Reading a nanobody interface on a HEPN domain

A helical surface that mixes greasy side chains with acids, bases and amides poses a chemical problem: a binder has to cover the nonpolar parts without stranding the polar ones. Here that surface belongs to a HEPN domain-containing protein from a Cyclobacteriaceae bacterium, and the binder is a nanobody (VHH).

Target sequence: MDNLALEKLINEANLLLIRAENELEKPQKEMVSFAACQTSKLSIFKFLKAYLAKNKVKITDSDSLMHLYDKCKKYNGSFIDIQIQKMGCVSDTHCDMEEYCMEPKYVAECVNRAKDIRRLLYQS

Starting nanobody: QVQLQESGGGLVQAGGSLRLSCAASGNTVSNNVMGWYRQAPGKEREFVAAIDPGDITDYADSVKGRFTISRDNAKNTVYLQMNSLKPEDTAVYYCASGLGVYWGQGTQVTVSS

Structure prediction before any mutation:
């Protein structure tokens, strides 16, 4: 991935994170919690991909979020503490994801984990 | 290739203010997340502030409330307004595009007590 493509990926990931965070700051009756959850998941995915690309670790177009996270953990042990696997937004079923993403406090956890990954990207 | 050039650093008394500027090539500032980082002697480079194309900002906890990032798209320039400066703010300050994909050369900020 060249530097221009990497910069675009980082910008997209950051925009998604900010959108998810802004959604969580809305009054509860105006909040679309599920949309913020999906947005934060996509931000996590793009930040993991950007981290690996910036550190020249090989990635493929077929890599899933969990494949990218596993690669990040192998490259930098600090990712072990983020524990993305505990979040329902990476669930393998629609029912689990819907249940998790309807609770604003759980969506906030996904936003916070995206911020943790972004901070590791800043430091790399 | 993106080119970034910082200016506005210098020596300032504690409690004082400085404004850093980062001139960028092309349309870099309007199209990208732009950031400021700093590196003190013997320490790792650390994040200071960022601004995205939609003017959404983020700050390190250590500078929140004292520093303000802004941009001028017409001049393709990003600014860092630094108020209530402390000796621990002493560092080389770097402008970055894409949260560190491209870097400037750095400008020295020294805060004396």
């Amino acid at each position: 991935m060249d530097n221009l493509a990497l910069e675009k990926l980082i910008n997209e990931a950051n925009l998604l994170l900010i959108r998810a965070e802004n959604e969580l700051e809305k009054p509860q009756k105006e909040m679309v919690s599920f949309a913020a959850c999906q947005t934060s998941k996509l931000s996590i995915f793009k930040f993991l991909k950007a981290y690996l690309a910036k550190n020249k670790v090989k990635i493929t177009d077929s890599d899933s979020l969990m494949h990218l996270y596993d690669k990040c953990k192998k490259y930098n042990g600090s990712f072990i503490d983020i524990q993305i696997q505990k979040m329902g937004c990476v669930s393998d079923t629609h029912c689990d994801m819907e249940e998790y993403c309807m609770e604003p406090k759980y969506v906030a956890e996904c936003v916070n984990r995206a911020k943790d990954i972004r901070r590791l990207l800043y430091q790399s | 290739q993106v080119q970034l050039q910082e200016s506005g650093g210098g020596l300032v008394q504690a409690g004082g203010s400085l404004r850093l500027s980062c001139a960028a090539s092309g349309n870099t500032v309007s199209n990208n997340v732009m950031g400021w980082y700093r590196q003190a002697p013997g320490k790792e480079r650390e994040f200071v502030a960022a601004i995205d194309p939609g003017d959404i900002t983020d700050y390190a906890d250590s500078v929140k409330g004292r520093f303000t990032i802004s941009r001028d798209n017409a001049k393709n320039t990003v600014y860092l307004q630094m108020n209530s400066l402390k000796p621990e703010d002493t560092a080389v300050y770097y402008c970055a595009s894409g949260l560190g994909v491209y870097w400037g050369q750095g400008t020295q900020v020294t805060v004396s007590s």

Every structure and binding effect described here is a computer prediction, with nothing measured. Residues are numbered sequentially along each chain, without an antibody numbering scheme. Each candidate carries one or more binder mutations and is compared with the running best, initially the starting nanobody.

Q: Is predicted binding to the target enhanced by G100Y?

A: No, greatly diminished. Binder Gly100, in the CDR3 loop, only grazes target Lys54. The candidate has no reliable modelled pose, so any explanation is an inference: this arrangement of the loop may need glycine's small size or flexibility. The mutation is dropped.

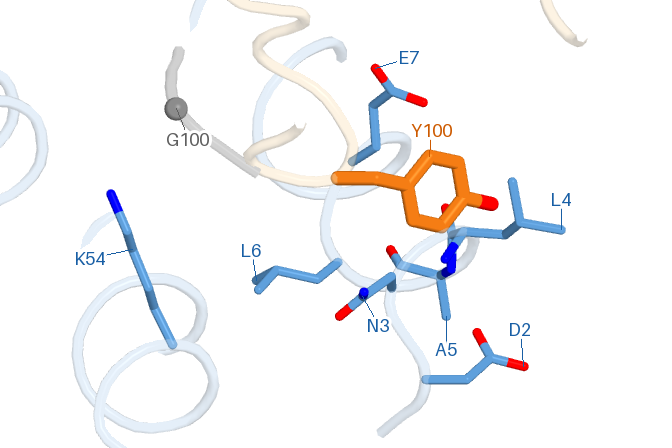
G100Y overlaid on the earlier pose near target Asn3, Leu6, Glu7 and Lys54, with the old side chain gray, the new one orange and target residues blue. Here and below, any dashes link polar atoms that lie close in one sampled model; the text goes by what most predictions agree on, which may be fewer bonds.

Q: Good or bad for predicted binding: S97H, G98R and V101I together?

A: Very bad. In CDR3, Ser97 and the Gly98 backbone hydrogen-bond to target Glu7, while Val101 rests against target Asn3 and Leu6. No dependable pose emerges. Three larger residues may crowd the loop, but their effects cannot be separated, and none is kept.

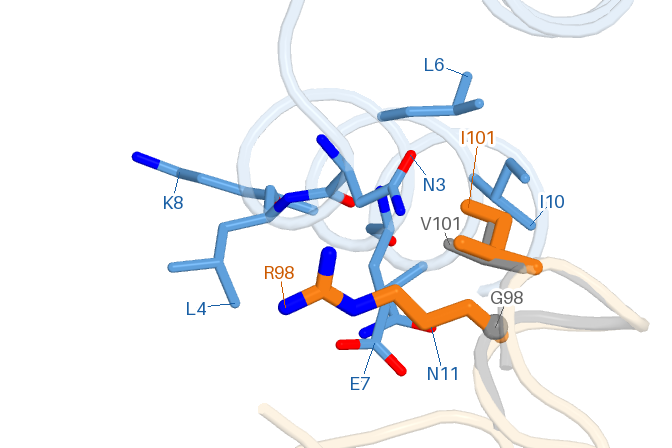
G98R and V101I overlaid on the earlier pose near target Asn3, Leu6, Glu7 and Ile10.

Q: True or false: compared with the running best, V33A with G100A changes predicted binding very little.

A: False; it deteriorates sharply. Val33, in CDR1, lies against target Asn11 and Asn14 and hydrogen-bonds to Asn11 through its backbone. Alanine offers less packing surface there and would stiffen the loop at binder position 100. Either might matter, but the candidate's pose is uncertain. Both are discarded.

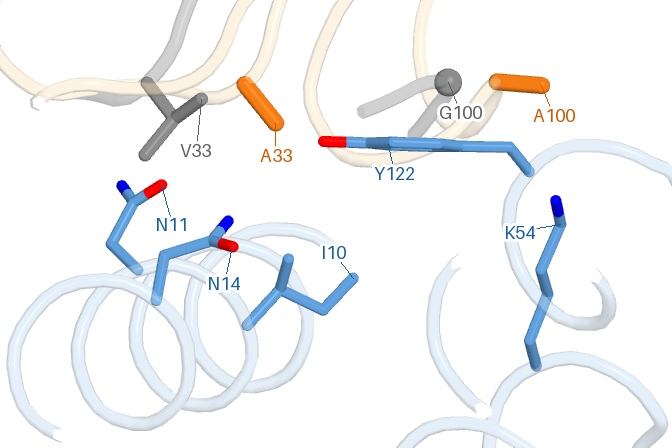
V33A and G100A with target Ile10, Asn11, Asn14 and Lys54.

Q: Suppose someone swapped in D58N. Would that be an upgrade for predicted binding?

A: No, a downgrade. Asp58, in CDR2, forms a salt bridge with target Arg118. Asparagine has nearly the same shape without the charge, so although the candidate cannot be placed reliably, the loss suggests that negative charge is useful here. Asp58 stays.

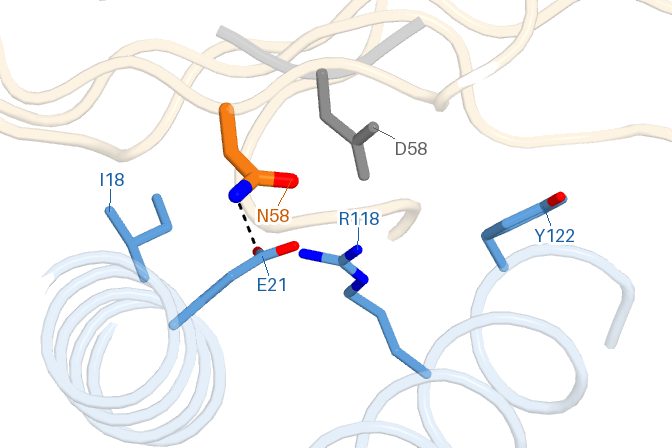
D58N with target Ile18, Glu21, Arg118 and Tyr122.

Q: Do D58I, G98P and Y102R together improve complementarity at the modelled interface?

A: No, predicted binding worsens greatly. Isoleucine cannot form binder Asp58's salt bridge with target Arg118. Proline constrains the backbone where Gly98 hydrogen-bonds to target Glu7, and arginine replaces the Tyr102 ring that CDR3 lays against target Asn3 and Glu7. With three suspects and no trustworthy pose, the cause remains open. The running best stands.

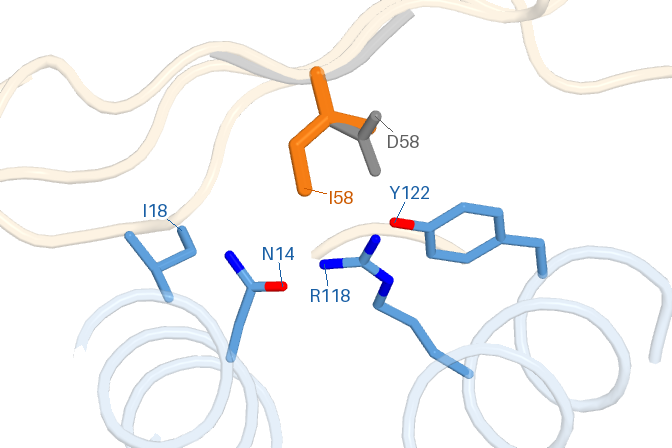
D58I overlaid on the earlier pose near target Ile18, Arg118 and Tyr122.

Q: Is predicted binding enhanced by the L99K variant?

A: No, much diminished. Leu99, in CDR3, makes nonpolar contact with target Ile10 and Tyr122. The candidate's placement is uncertain, but lysine would plausibly be costly here, since its charge would have to shed water to sit on that hydrophobic patch. Leucine is retained.

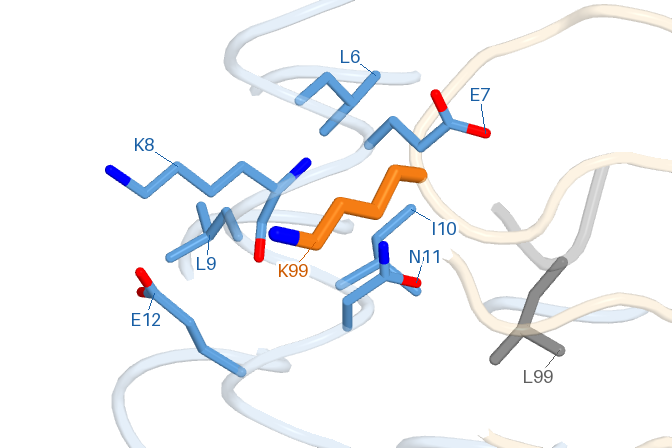
L99K overlaid on the earlier pose near target Leu6, Glu7, Ile10 and Asn11.

Q: Good or bad for predicted binding: N32T, S97I and G100K together?

A: Bad. Asn32, in CDR1, touches target Glu7 and hydrogen-bonds to target Asn11, and threonine has a shorter reach. Isoleucine lacks the hydroxyl that binder Ser97 offers Glu7, while lysine adds another positive charge near target Lys54. No reliable pose shows which matters, and all are dropped.

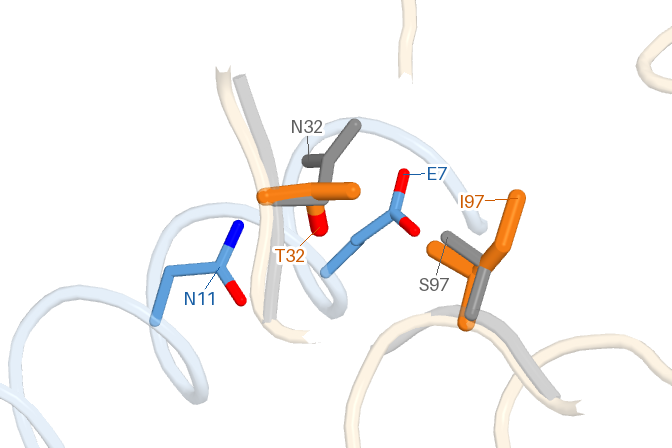
N32T and S97I overlaid on the earlier pose near target Glu7 and Asn11.

Q: True or false: compared with the running best, N32D, V33Y and G100L together change predicted binding very little.

A: True. Yet the nanobody adopts a different pose. Binder positions 32 and 33 leave target Asn11: Asp32 hydrogen-bonds to target Gln38, and Tyr33 lies against target Leu42. Binder Leu100 meets target Phe45, Ser62, Asp63 and Ser64, where glycine had only brushed Lys54. A similar outcome can thus hide a different interface, and it says little about whether these residues suit the original site. The running best is unchanged.

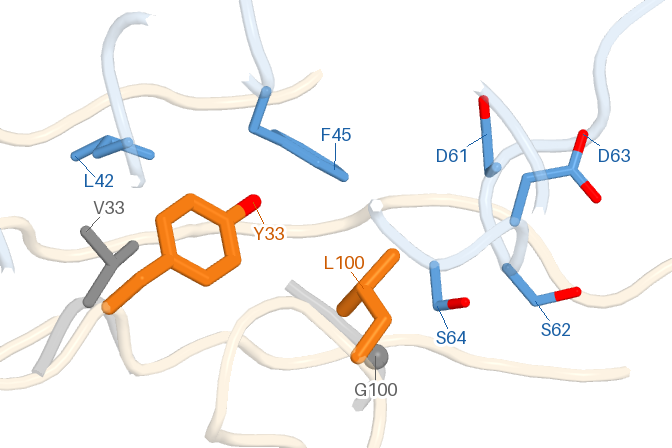
G100L and V33Y, with the old binder overlaid on the new pose, near target Leu42, Phe45, Ser62, Asp63 and Ser64.

Q: Suppose someone swapped in D52Y and Y102H. Would that be an upgrade for predicted binding?

A: No, a downgrade. Asp52, in CDR2, rests against target Ile18, and tyrosine trades its charge for bulk. Histidine offers a smaller ring than binder Tyr102 to target Asn3 and Glu7. The pose is too uncertain to assign blame, and neither mutation is kept.

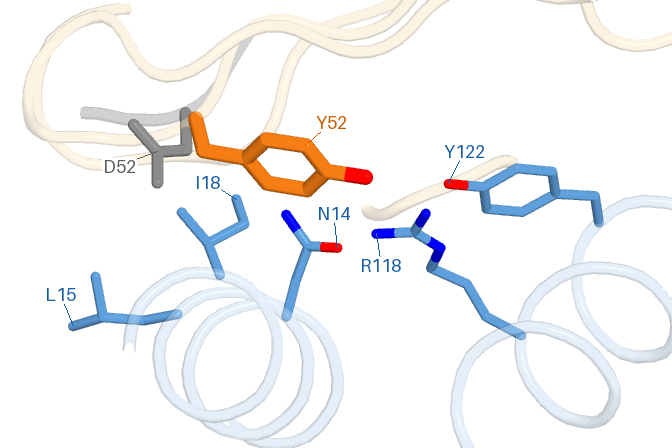
D52Y overlaid on the earlier pose near target Asn14, Ile18 and Arg118.

Q: Do N32E, L99I and V101E together improve complementarity at the modelled interface?

A: No, predicted binding worsens markedly. Glutamates at binder positions 32 and 101 would flank target Glu7 and might repel it. Isoleucine also reshapes the side chain that meets target Ile10 and Tyr122. These remain guesses without a dependable pose, and the candidate is set aside.

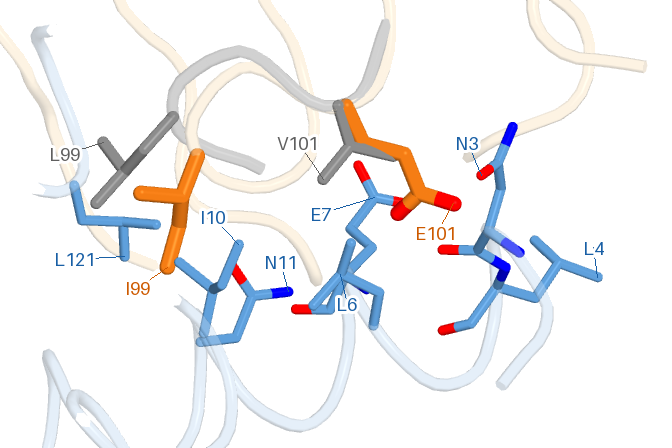
L99I and V101E overlaid on the earlier pose near target Asn3, Leu6, Glu7 and Ile10.

Q: Is predicted binding enhanced by the variant carrying V33P and Y102P?

A: No, strongly diminished. Proline has no backbone NH and restricts the chain, which could disrupt binder Val33's backbone hydrogen bond to target Asn11. At binder position 102 it also removes the ring lying against target Asn3 and Glu7. No reliable pose distinguishes these possibilities, and both are discarded.

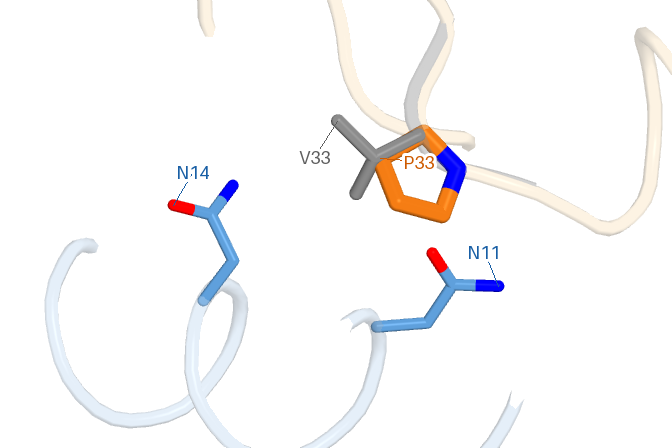
V33P overlaid on the earlier pose near target Asn11 and Asn14.

Q: Good or bad for predicted binding: L99Y?

A: Good. Binder Tyr99 keeps leucine's contacts with target Ile10 and Tyr122 and extends them to Asn14, Arg118 and Leu121. It also hydrogen-bonds to target Asn14 and, through its backbone, to target Lys54. A broad ring with a polar tip seems to suit this greasy patch and its polar rim.

There are trade-offs: binder Asp58 exchanges its salt bridge with target Arg118 for a hydrogen bond to target Tyr122, and binder Gly98 loses its backbone bond to target Glu7. L99Y becomes the running best.

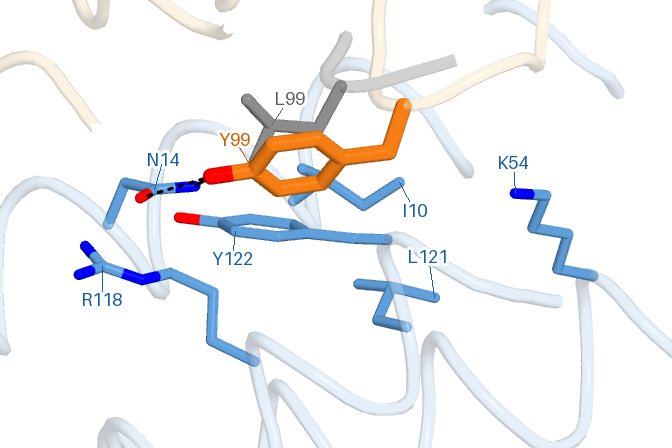
L99Y with target Ile10, Asn14, Lys54, Arg118, Leu121 and Tyr122.

Q: True or false: compared with the running best, S97D changes predicted binding very little.

A: False; it deteriorates severely. Binder Ser97 hydrogen-bonds to target Glu7. Aspartate would replace a hydrogen-bond donor with a negative charge facing another carboxylate. That is a likely explanation, though no trustworthy pose confirms it. Ser97 stays.

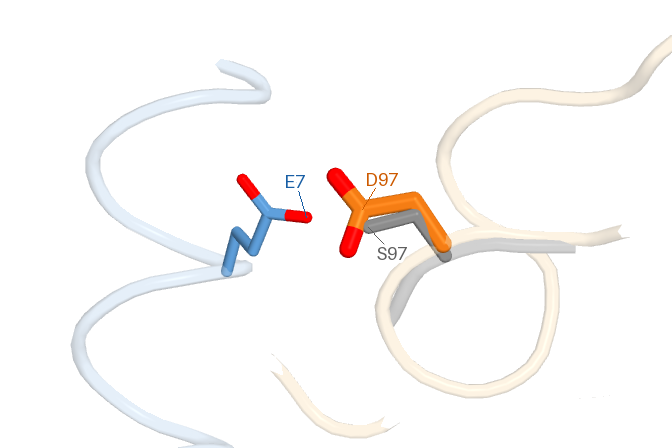
S97D overlaid on the earlier pose beside target Glu7.

Q: Suppose someone swapped in V101I and Y102L. Would that be an upgrade for predicted binding?

A: No, a large downgrade. Binder Val101 and Tyr102 together cover target Asn3, Leu6 and Glu7. Both replacements are hydrophobic and look mild, so shape may matter here. The candidate's pose is uncertain, and the old contacts do not explain so large a loss. Neither is kept.

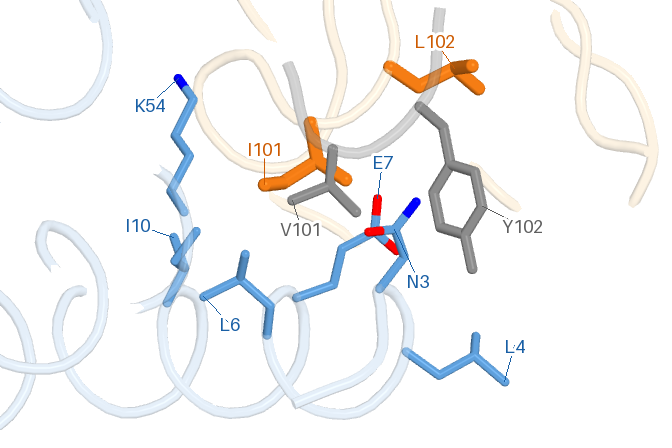
V101I and Y102L with target Asn3, Leu6, Glu7 and Ile10.

Q: Do N32K, D58E and Y102V together improve complementarity at the modelled interface?

A: Yes, predicted binding improves greatly. Binder Lys32 forms a salt bridge with target Glu7, replacing asparagine's contact with Glu7 and hydrogen bond to target Asn11. Binder Glu58, one carbon longer than aspartate, gives up the hydrogen bond to target Tyr122 and restores the salt bridge with target Arg118. Binder Val102 only skims Glu7, where tyrosine covered both it and Asn3.

The two charge pairs plausibly outweigh the lost packing, though no mutation can be credited individually. All three enter the running best.

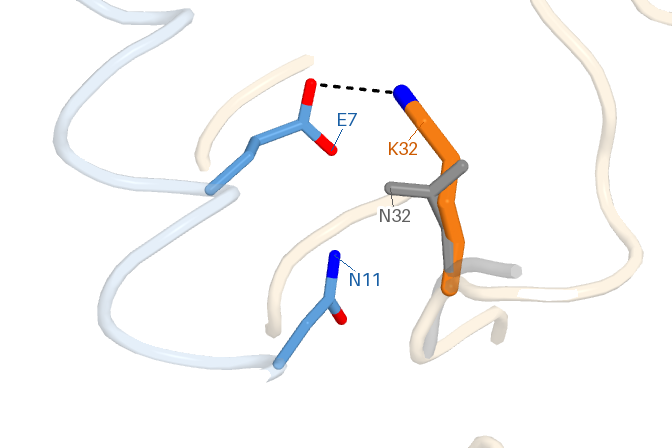
N32K with target Glu7 and Asn11.

Q: Is predicted binding enhanced by the variant carrying D52E, G98W and V101H?

A: No, greatly diminished. Binder Asp52 touches target Ile18, Gly98 just brushes target Glu7 and Ile10, and Val101 sits against target Asn3, Leu6 and Glu7. Glutamate lengthens the first, while tryptophan and histidine bring rings into CDR3 that may not fit. No reliable pose tells the effects apart, and the candidate is dropped.

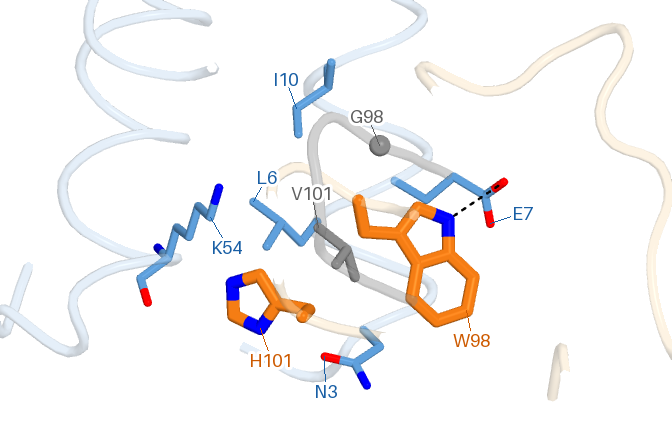
V101H and G98W with target Asn3, Leu6, Glu7 and Ile10.

Q: Good or bad for predicted binding: D52E with V102Y?

A: Good. Where aspartate touched target Ile18, binder Glu52 lies against target Arg118 and forms a salt bridge with it. The restored binder Tyr102 again covers target Asn3 and Glu7, and binder Lys32 gains contact with target Asn11. Either mutation could supply the gain, and both join the running best. Since D52E is tolerated here, the previous candidate's loss probably involves its CDR3 mutations.

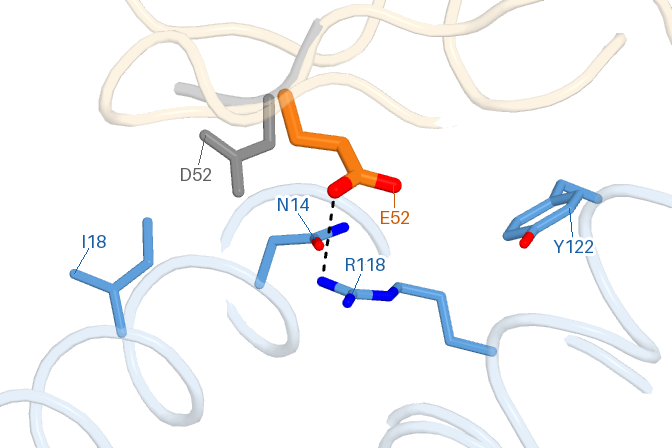
D52E with target Asn14, Ile18, Arg118 and Tyr122.

Q: True or false: compared with the running best, N31M with S97A changes predicted binding very little.

A: False; it deteriorates sharply. Asn31, in CDR1, has only glancing contact with target Leu15, whereas alanine removes the hydroxyl through which binder Ser97 hydrogen-bonds to target Glu7. That lost bond is the likelier cause, in keeping with S97D, but the pose is uncertain and methionine cannot be cleared. Both are discarded.

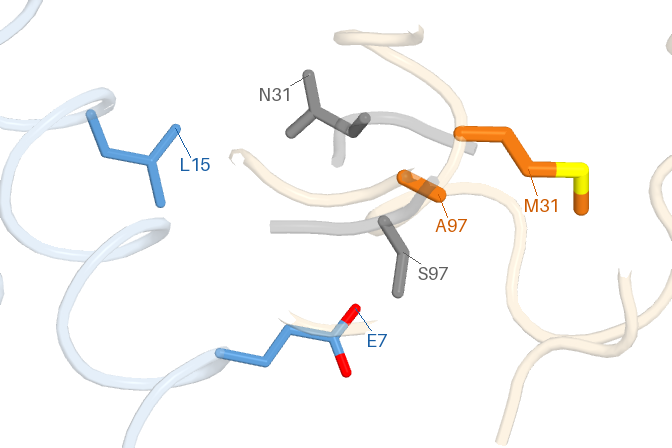
S97A and N31M with target Glu7 and Leu15.

Q: Suppose someone swapped in Y102M. Would that be an upgrade for predicted binding?

A: No, more of a wash. Binder Met102 keeps contact with target Glu7 but not Asn3, and binder Lys32 loses its salt bridge with Glu7. The contacts do not explain why these losses cost so little, but neither the ring nor that bridge appears indispensable in this design. Tyr102 stays.

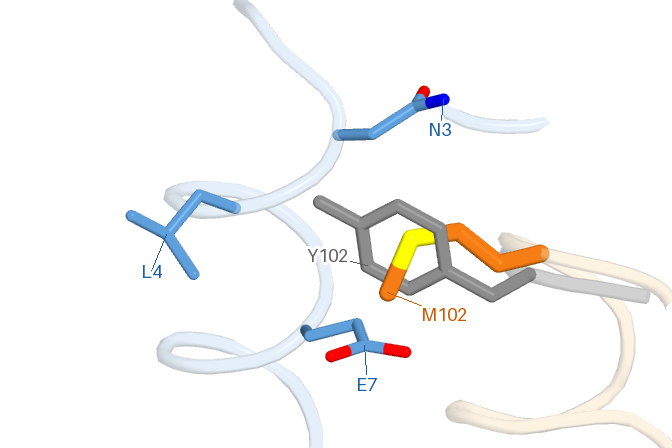
Y102M with target Asn3, Leu4 and Glu7.

The best design overall carries N32K, D52E, D58E and L99Y. It has a confidently modelled interface and is predicted to bind far better than the starting nanobody.

Final nanobody: QVQLQESGGGLVQAGGSLRLSCAASGNTVSNKVMGWYRQAPGKEREFVAAIEPGDITEYADSVKGRFTISRDNAKNTVYLQMNSLKPEDTAVYYCASGYGVYWGQGTQVTVSS

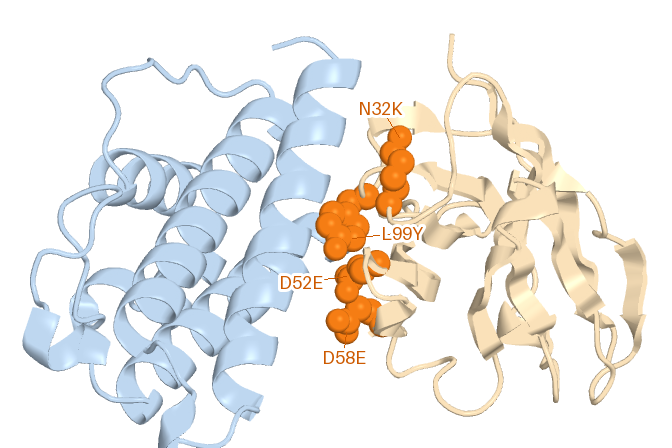
The whole final complex, with the target pale blue, the binder pale orange and side chains that differ from the start shown as orange spheres.

The predictions favor a binder that covers this target's hydrophobic patch and pairs with the charges on either side. At binder position 99 they favor tyrosine, which spans target Ile10, Arg118, Leu121 and Tyr122 and hydrogen-bonds to Asn14. Framework residues help: Phe47 rests against target Tyr122, and Tyr37 hydrogen-bonds to its backbone.

Target Arg118 appears to want acidic partners, supplied by glutamates at binder positions 52 and 58. Target Glu7 appears to want donors and positive charge, supplied by binder Ser97 and Lys32. Support for the lysine and both glutamates comes from combined mutations, so their separate worth is uncertain.

Around these, the favored design keeps binder Val33 at target Ile10 and Asn11, Pro53 at Asn14 and Leu15, Ile56 at Ile18, and Val101 at Asn3, Leu6 and Glu7. Binder position 102 accepts tyrosine or methionine about equally.

The predictions argue against an acid at binder position 97, lysine at 99 and loss of the negative charge at 58. They also favor leaving binder Gly98 and Gly100 alone, since no candidate replacing either holds the original pose reliably, although most of those carry other mutations too.